The target is an ArsR family transcriptional regulator from Alphaproteobacteria.

Target sequence: MTDDQLDLIFKALSDSTRRRIIDHLSKRPAQSLFEVCAASVAEDGIALSRQTVSQHLAVLEKAGLIEIEWKGRTKAHSLSVSEDDIAAASWLTKYKPKGTKT

Starting binder sequence: SRARRLAALERIMRDPEHYGEEFDFAERYIEEYRAEFERRLREAGVDVSPEELLAALEEARRTGRPPSRRVRIAFYLLVQTVFGQ

Folding the sequences together gives this model.
Amino acid sequence: MTDDQLDLIFKALSDSTRRRIIDHLSKRPAQSLFEVCAASVAEDGIALSRQTVSQHLAVLEKAGLIEIEWKGRTKAHSLSVSEDDIAAASWLTKYKPKGTKT
Amino acid sequence: SRARRLAALERIMRDPEHYGEEFDFAERYIEEYRAEFERRLREAGVDVSPEELLAALEEARRTGRPPSRRVRIAFYLLVQTVFGQ
Repeated sequence: MTDDQLDLIFKALSDSTRRRIIDHLSKRPAQSLFEVCAASVAEDGIALSRQTVSQHLAVLEKAGLIEIEWKGRTKAHSLSVSEDDIAAASWLTKYKPKGTKT
Repeated sequence: SRARRLAALERIMRDPEHYGEEFDFAERYIEEYRAEFERRLREAGVDVSPEELLAALEEARRTGRPPSRRVRIAFYLLVQTVFGQ
């Protein structure tokens, strides 16, 4: 994993709205832009515009956290967690203090 | 809040950029959730069948005109059903 890829993953995860979107995508695969908007309202009570959600999804795609495919006429977004994503999520583990107390 | 969620869904449902996706959502989920969705329609007194909802959403996509208020309410109930709200 490159430093640029690590930076993209950390950027993607550093926003609370993007973390909520990841959670929504984890529940159902192949979600349209509308579905993400609707899930945000229904589950979080947060009204995100189509433009805002599209921008968040672009950040997630650039980080490699989602796959996009066409299902007929609809762009479908699915969570896609790679080995690099997992490595980024546990990145601090290699710096654990020796003899850590509970 | 519930009031905030209702207002947000109403705003989403009035945005013509979503009309095609509203139809696709209903087409995807109606059969999986039909029994619960029909129950909620009855409880709310909403006189829109699942079939009528699909037809109206398809028409809105085709014409670019918003569906009727009763169809929008029916669609809102479907969204609540799918997301367990």

Every structure and outcome here is a computational prediction, with no binding measurements behind it.

## Design 1: Phe23→Gln

With Phe23→Gln in the binder's helix 2, the design ranks about level with the start, which remains the reference. Neither side chain keeps a stable contact with the target, so the ring seems dispensable.

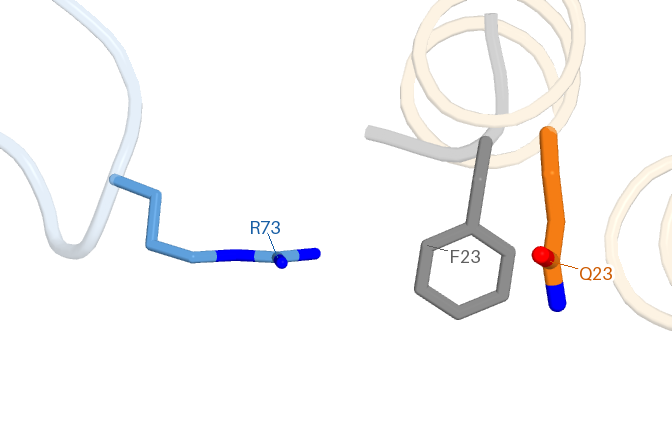
Phe23→Gln near target Arg73, with the old side chain in gray, the new one in orange and the target in blue. The close-ups each come from a single predicted structure, whose polar contacts are dashed; the text goes by what most predictions agree on, which may be fewer bonds.

## Design 2: Tyr29→Pro

Tyr29→Pro, also in helix 2, ranks far worse. The tyrosine lies against target Glu35 and hydrogen-bonds to it, whereas the proline variant cannot be placed reliably on the target. Proline lacks both the hydroxyl and a backbone NH, so it may disrupt the helix as well as the contact.

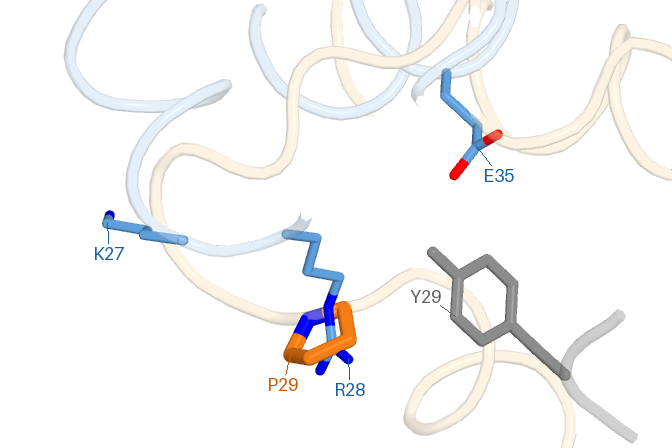
Tyr29→Pro, overlaid on the reference pose, with target Lys27, Arg28 and Glu35.

## Design 3: Ala8→Leu

Ala8→Leu in helix 1 ranks far better and becomes the reference. Both residues touch target Val41 and Ala47, but leucine probably fills this hydrophobic patch more fully. Binder Arg5, Leu9 and Glu21 also gain contacts with target Ala42, Ala38 and Ser32, respectively.

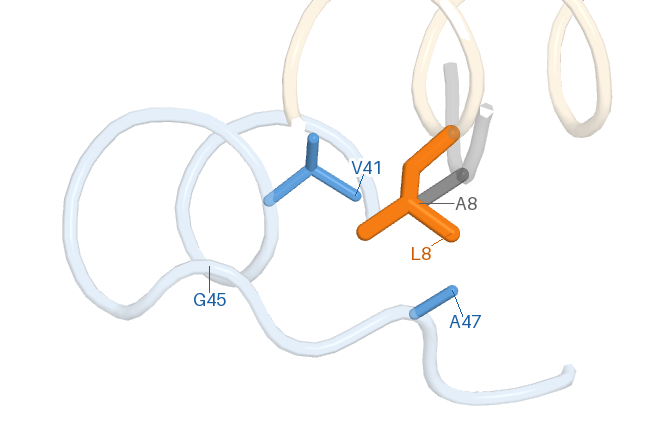
Ala8→Leu with target Val41, Gly45 and Ala47.

## Design 4: Arg5→Ser

The helix 1 mutation Arg5→Ser ranks much worse. Arginine rests against target Ala42 and Gly45 and hydrogen-bonds to the Ala42 backbone. Serine only grazes target Val41 and appears too short to replace those interactions.

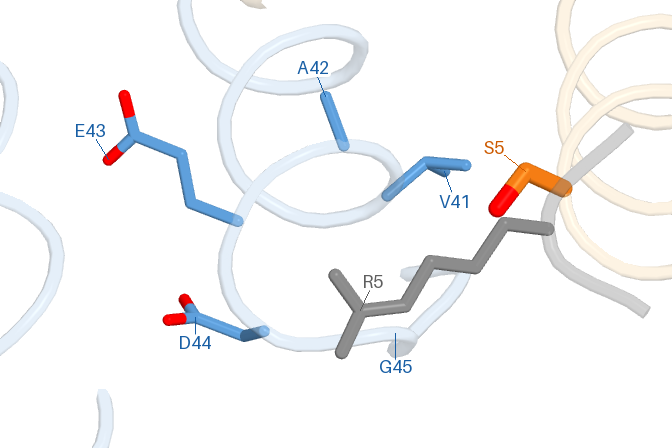
Arg5→Ser beside target Val41 through Gly45.

## Design 5: Leu9→Ile and Ile12→Met

Together, Leu9→Ile and Ile12→Met in helix 1 rank far worse. Both positions keep their partners, with Ile9 adding target Val41 and Met12 adding target Phe34. Among the losses elsewhere, however, is the hydrogen bond from binder Glu21 to the target Phe34 backbone. The reshaped side chains may unsettle their neighbours, though neither mutation can be blamed alone.

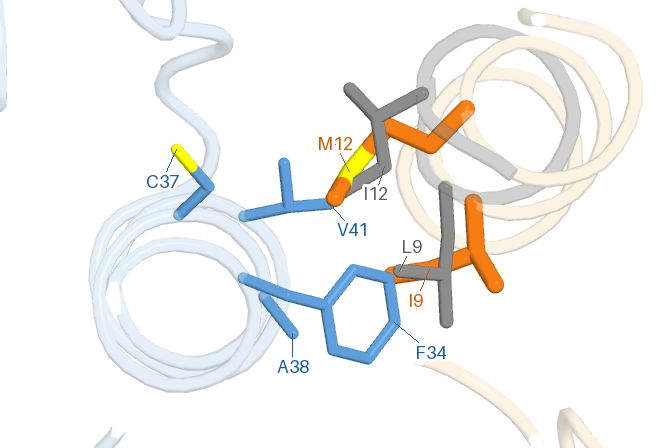
Leu9→Ile and Ile12→Met with target Phe34, Cys37, Ala38 and Val41.

## Design 6: Tyr29→Arg

With Tyr29→Arg, the design ranks worse. Arginine forms a salt bridge to target Glu35 but gives up the tyrosine's packing against target Arg28 and Glu35. Binder Ile12 and His18 also lose target Cys37. Matching the charge apparently does not compensate for the lost packing.

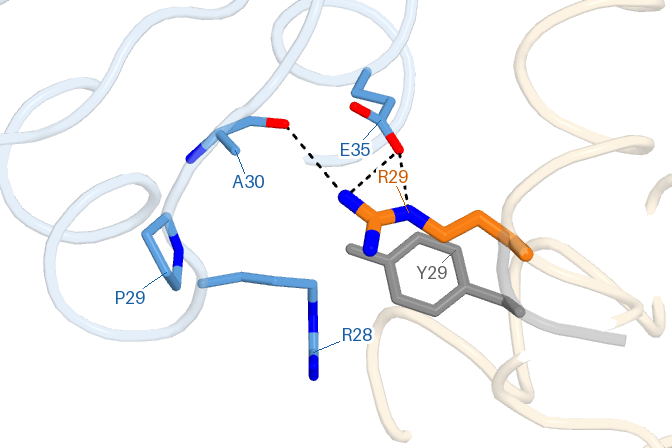
Tyr29→Arg with target Arg28, Pro29, Ala30 and Glu35.

## Design 7: Phe83→Pro

Phe83→Pro in helix 4 ranks much worse. Phenylalanine covers target Arg28, Ala38, Ala39 and Ala42, while proline offers only a backbone hydrogen bond to that arginine. Binder Tyr29 also loses its hold on target Glu35. Uncovering the alanine patch is a likely cost, and proline may distort the helix end too.

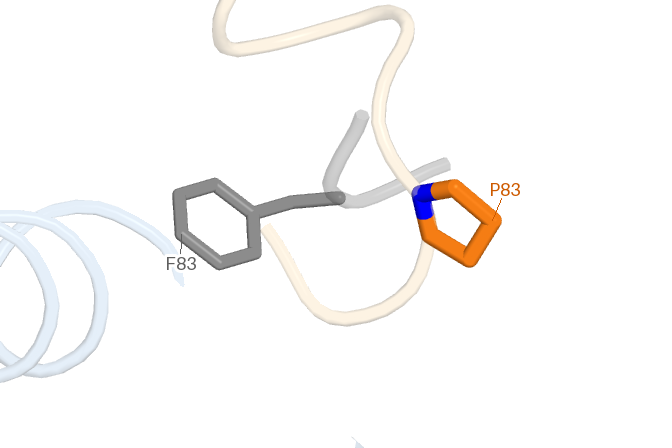
Phe83→Pro, with the reference binder overlaid on the new pose.

## Design 8: Arg14→Asp

Arg14→Asp in helix 1 ranks better and joins Leu8 in the reference. Neither residue has a lasting contact with the target, so the contacts do not explain the gain.

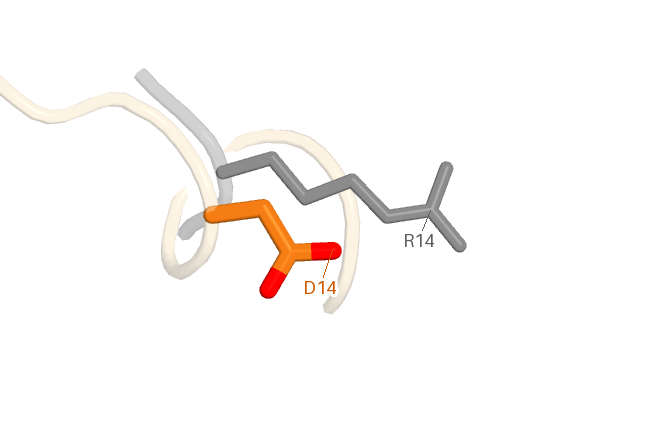
Arg14→Asp, with no target residue close enough to draw.

## Design 9: Glu21→Gln

Making Glu21→Gln in helix 2 gives a design that ranks far worse. Glutamine keeps the packing against target Phe34 and the hydrogen bond to its backbone, but loses target Ser32, Thr74 and the salt bridge to Arg50. Binder His18 also loses its hydrogen bond to that arginine. Since glutamate and glutamine are nearly the same size, the negative charge is probably what matters.

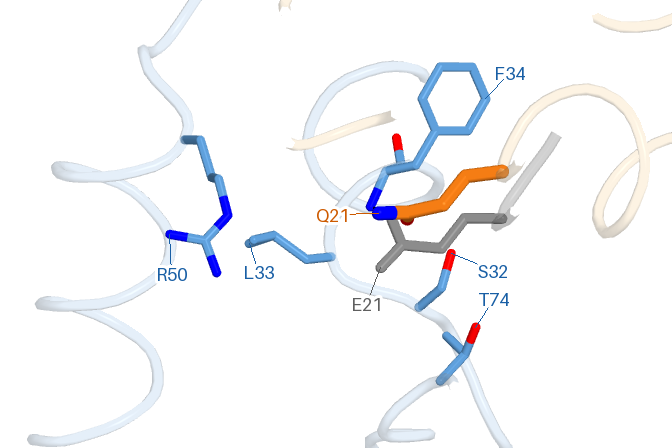
Glu21→Gln with target Ser32, Leu33, Phe34, Arg50 and Thr74.

## Design 10: Glu17→Ile and Phe25→Met

The helix 2 pair Glu17→Ile and Phe25→Met ranks far worse. Isoleucine still touches target Arg50 but cannot form the salt bridge, and methionine keeps target Glu35 while losing Phe34. Either loss could matter, and this design does not separate them.

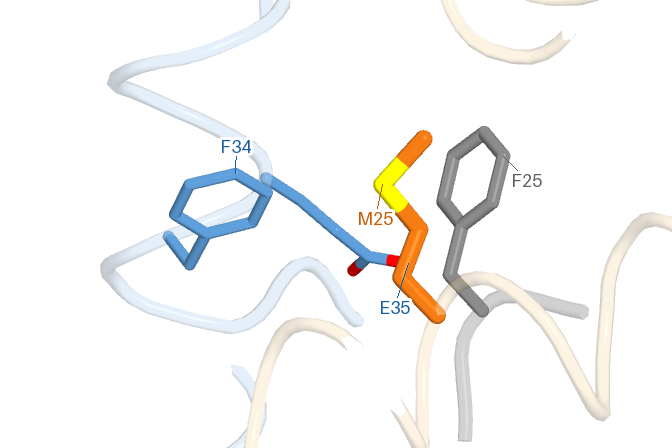
Phe25→Met with target Phe34 and Glu35.

## Design 11: Glu17→Asp

Glu17→Asp ranks much worse than the reference. Glutamate lies against target Arg50 and forms a salt bridge with it, while aspartate holds no consistent target contact. The charge is unchanged but the side chain is one methylene shorter, which suggests that reach is important here.

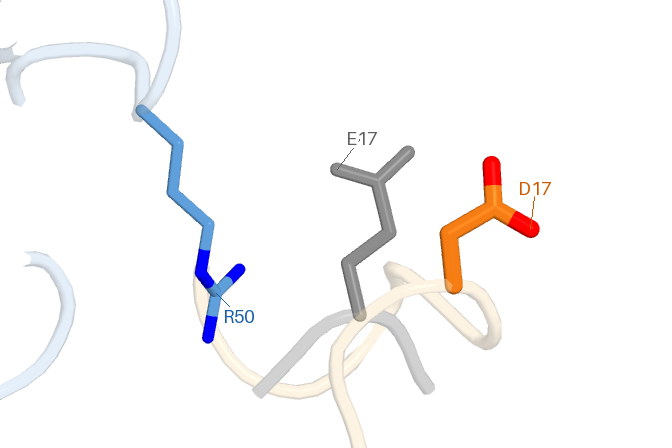
Glu17→Asp with target Arg50.

## Design 12: Asp14→Arg and His18→Leu

Combining Asp14→Arg with His18→Leu in helix 2 ranks far worse. The first reverses a favorable mutation, still without steady target contact. Leu18 keeps the packing against target Phe34 and Arg50 and adds Leu33, but cannot supply histidine's hydrogen bond to the arginine. Binder Glu21 loses its salt bridge there too. Both mutations may contribute.

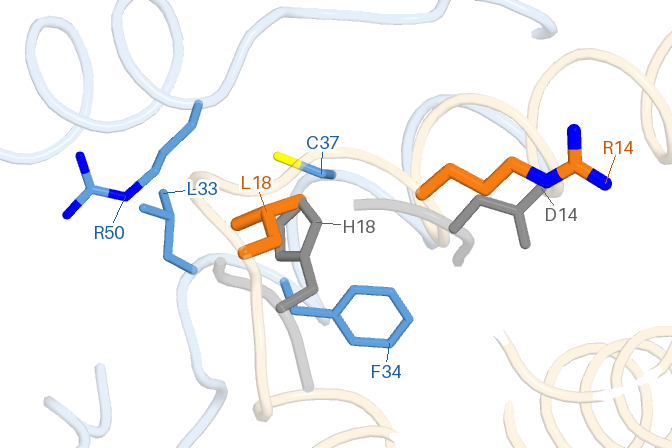
Asp14→Arg and His18→Leu with target Leu33, Phe34, Cys37 and Arg50.

## Design 13: Phe25→Asn and Phe83→Leu

A design carrying Phe25→Asn and Phe83→Leu ranks far worse. In the reference, binder Phe25 covers target Phe34 and Glu35, and binder Phe83 covers the target's alanine patch. The variant's placement is too uncertain to read contacts from. Removing both rings plausibly costs too much packing, but their individual shares are unknown.

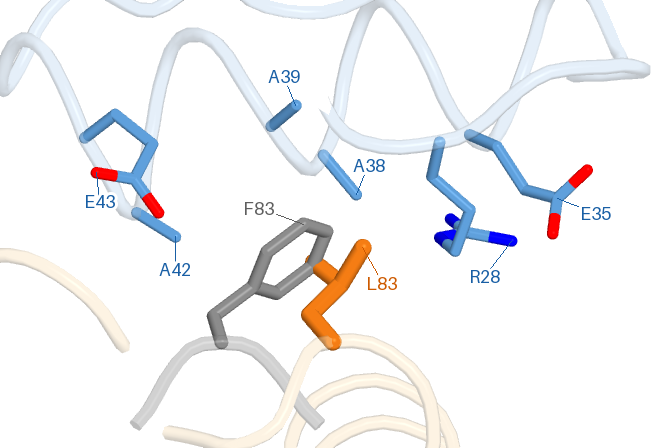
Phe83→Leu with target Arg28, Glu35, Ala38, Ala39, Ala42 and Glu43.

## Design 14: His18→Leu

On its own, His18→Leu ranks far worse. Leucine again adds target Leu33, while the histidine's hydrogen bond and binder Glu21's salt bridge to target Arg50 both disappear. This mutation is therefore damaging even with binder Asp14 in place, perhaps because histidine helps position the arginine.

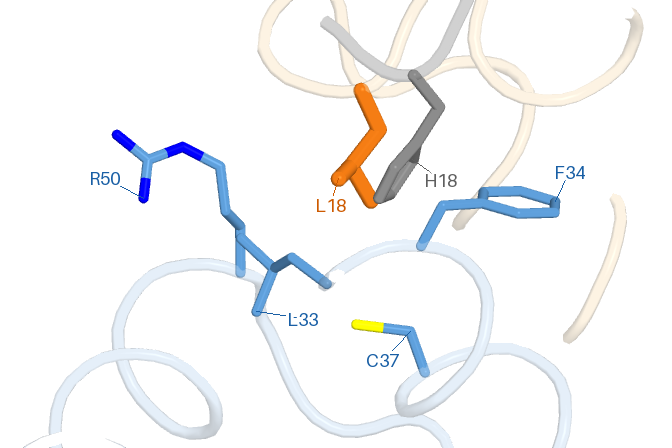
His18→Leu with target Leu33, Phe34, Cys37 and Arg50.

## Design 15: Glu22→Met and Phe83→Met

Glu22→Met in helix 2 and Phe83→Met in helix 4 together rank better, and both enter the reference. Their partners are unchanged: Met22 touches target Phe34, and Met83 touches target Arg28, Ala38, Ala39 and Ala42. Binder Leu8 also gains target Gly45. Methionine may suit an aromatic neighbour better than glutamate does, or mould well to the alanines, but the gain belongs to the pair.

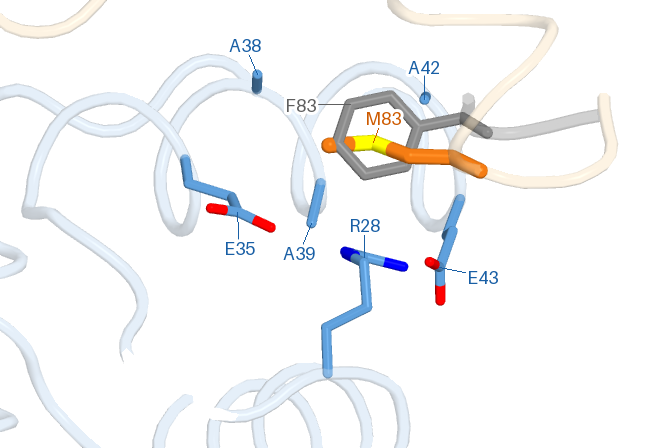
Phe83→Met with target Arg28, Glu35, Ala38, Ala39, Ala42 and Glu43.

## Design 16: Gln85→His

Gln85→His at the binder's C-terminus leaves the ranking essentially unchanged and is not kept. Histidine retains target Ala42, adds a hydrogen bond to its backbone and reaches target Glu43. Losses elsewhere, including binder Tyr29's packing against target Glu35, may offset these gains.

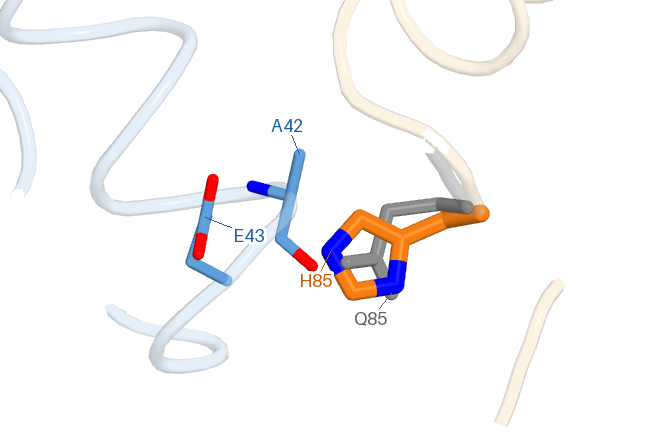
Gln85→His with target Ala42 and Glu43.

## Design 17: Phe25→Tyr

With Phe25→Tyr, the design ranks worse. The ring still meets target Phe34 and Glu35, while binder Met83 loses target Arg28. The added hydroxyl gains no hydrogen bond to the target and may be awkward to accommodate, though the contacts give no clear cause.

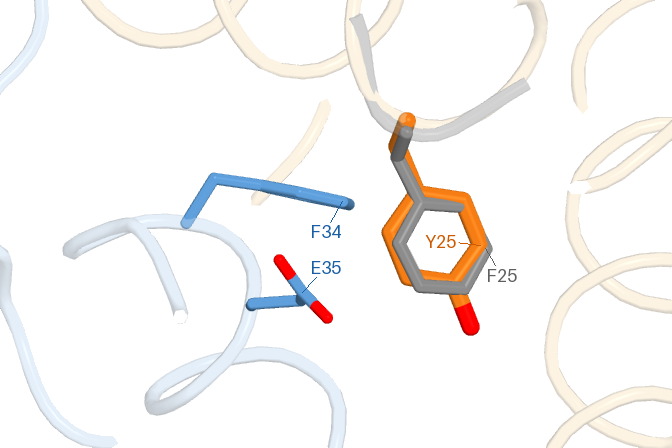
Phe25→Tyr with target Phe34 and Glu35.

## Design 18: Arg4→Met

Arg4→Met in helix 1 ranks on a par with the reference, which stays as it is. The arginine's hydrogen bond to the target Gly45 backbone disappears without replacement, suggesting that it contributes little.

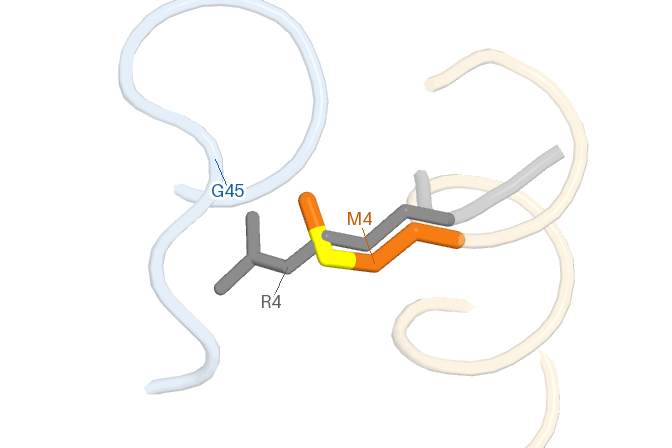
Arg4→Met with target Gly45.

## Design 19: Met22→Tyr

Met22→Tyr ranks worse. Tyrosine still touches target Phe34, but binder His18 loses that contact and binder Glu17 loses its salt bridge to target Arg50. The bulkier, stiffer side chain may crowd this part of the interface.

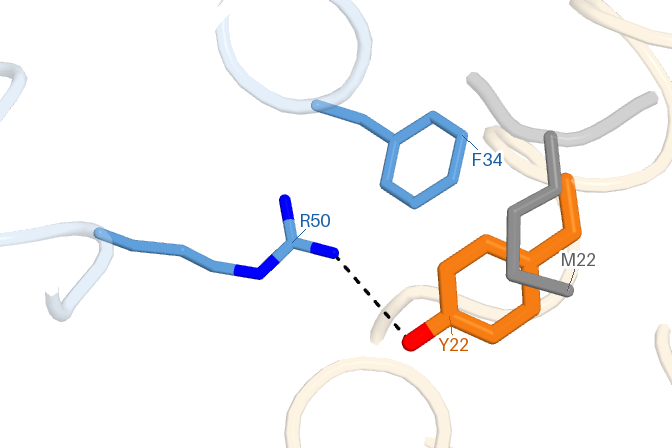
Met22→Tyr with target Phe34 and Arg50.

## The final reference

Design 15 is the best overall and ranks far better than the start, with a confidently predicted interface. It carries Ala8→Leu, Arg14→Asp, Glu22→Met and Phe83→Met.

Final binder sequence: SRARRLALLERIMDDPEHYGEMFDFAERYIEEYRAEFERRLREAGVDVSPEELLAALEEARRTGRPPSRRVRIAFYLLVQTVMGQ

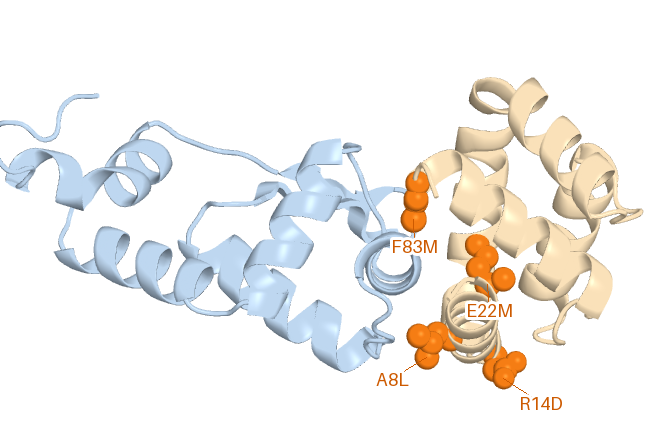
The final complex, with the target in pale blue, the binder in pale orange and side chains that differ from the start as orange spheres.

## What this target wants

The predictions favor a precise polar arrangement around target Arg50: binder Glu17 for its reach, His18 for its hydrogen bond and Glu21 for its charge. Even conservative replacements of these glutamates rank far worse.

Beside this cluster, they favor well-fitted nonpolar side chains. Binder Ile12, Met22, Phe25 and Phe75 surround target Phe34, binder Leu8 covers target Val41 and Ala47, and binder Met83 spans target Ala38, Ala39 and Ala42. They also favor binder Arg5 reaching the target Ala42 backbone, and binder Tyr29 both packing against and hydrogen-bonding to target Glu35. Binder Asp14 helps for reasons the contacts leave open, while positions 4, 23 and 85 tolerate the substitutions tried.

The modelled results argue against proline at binder positions 29 and 83, short side chains at 5, 8 and 17, tyrosine at 22 or 25, and trading the polar bonds to target Arg50 for extra hydrophobic contact.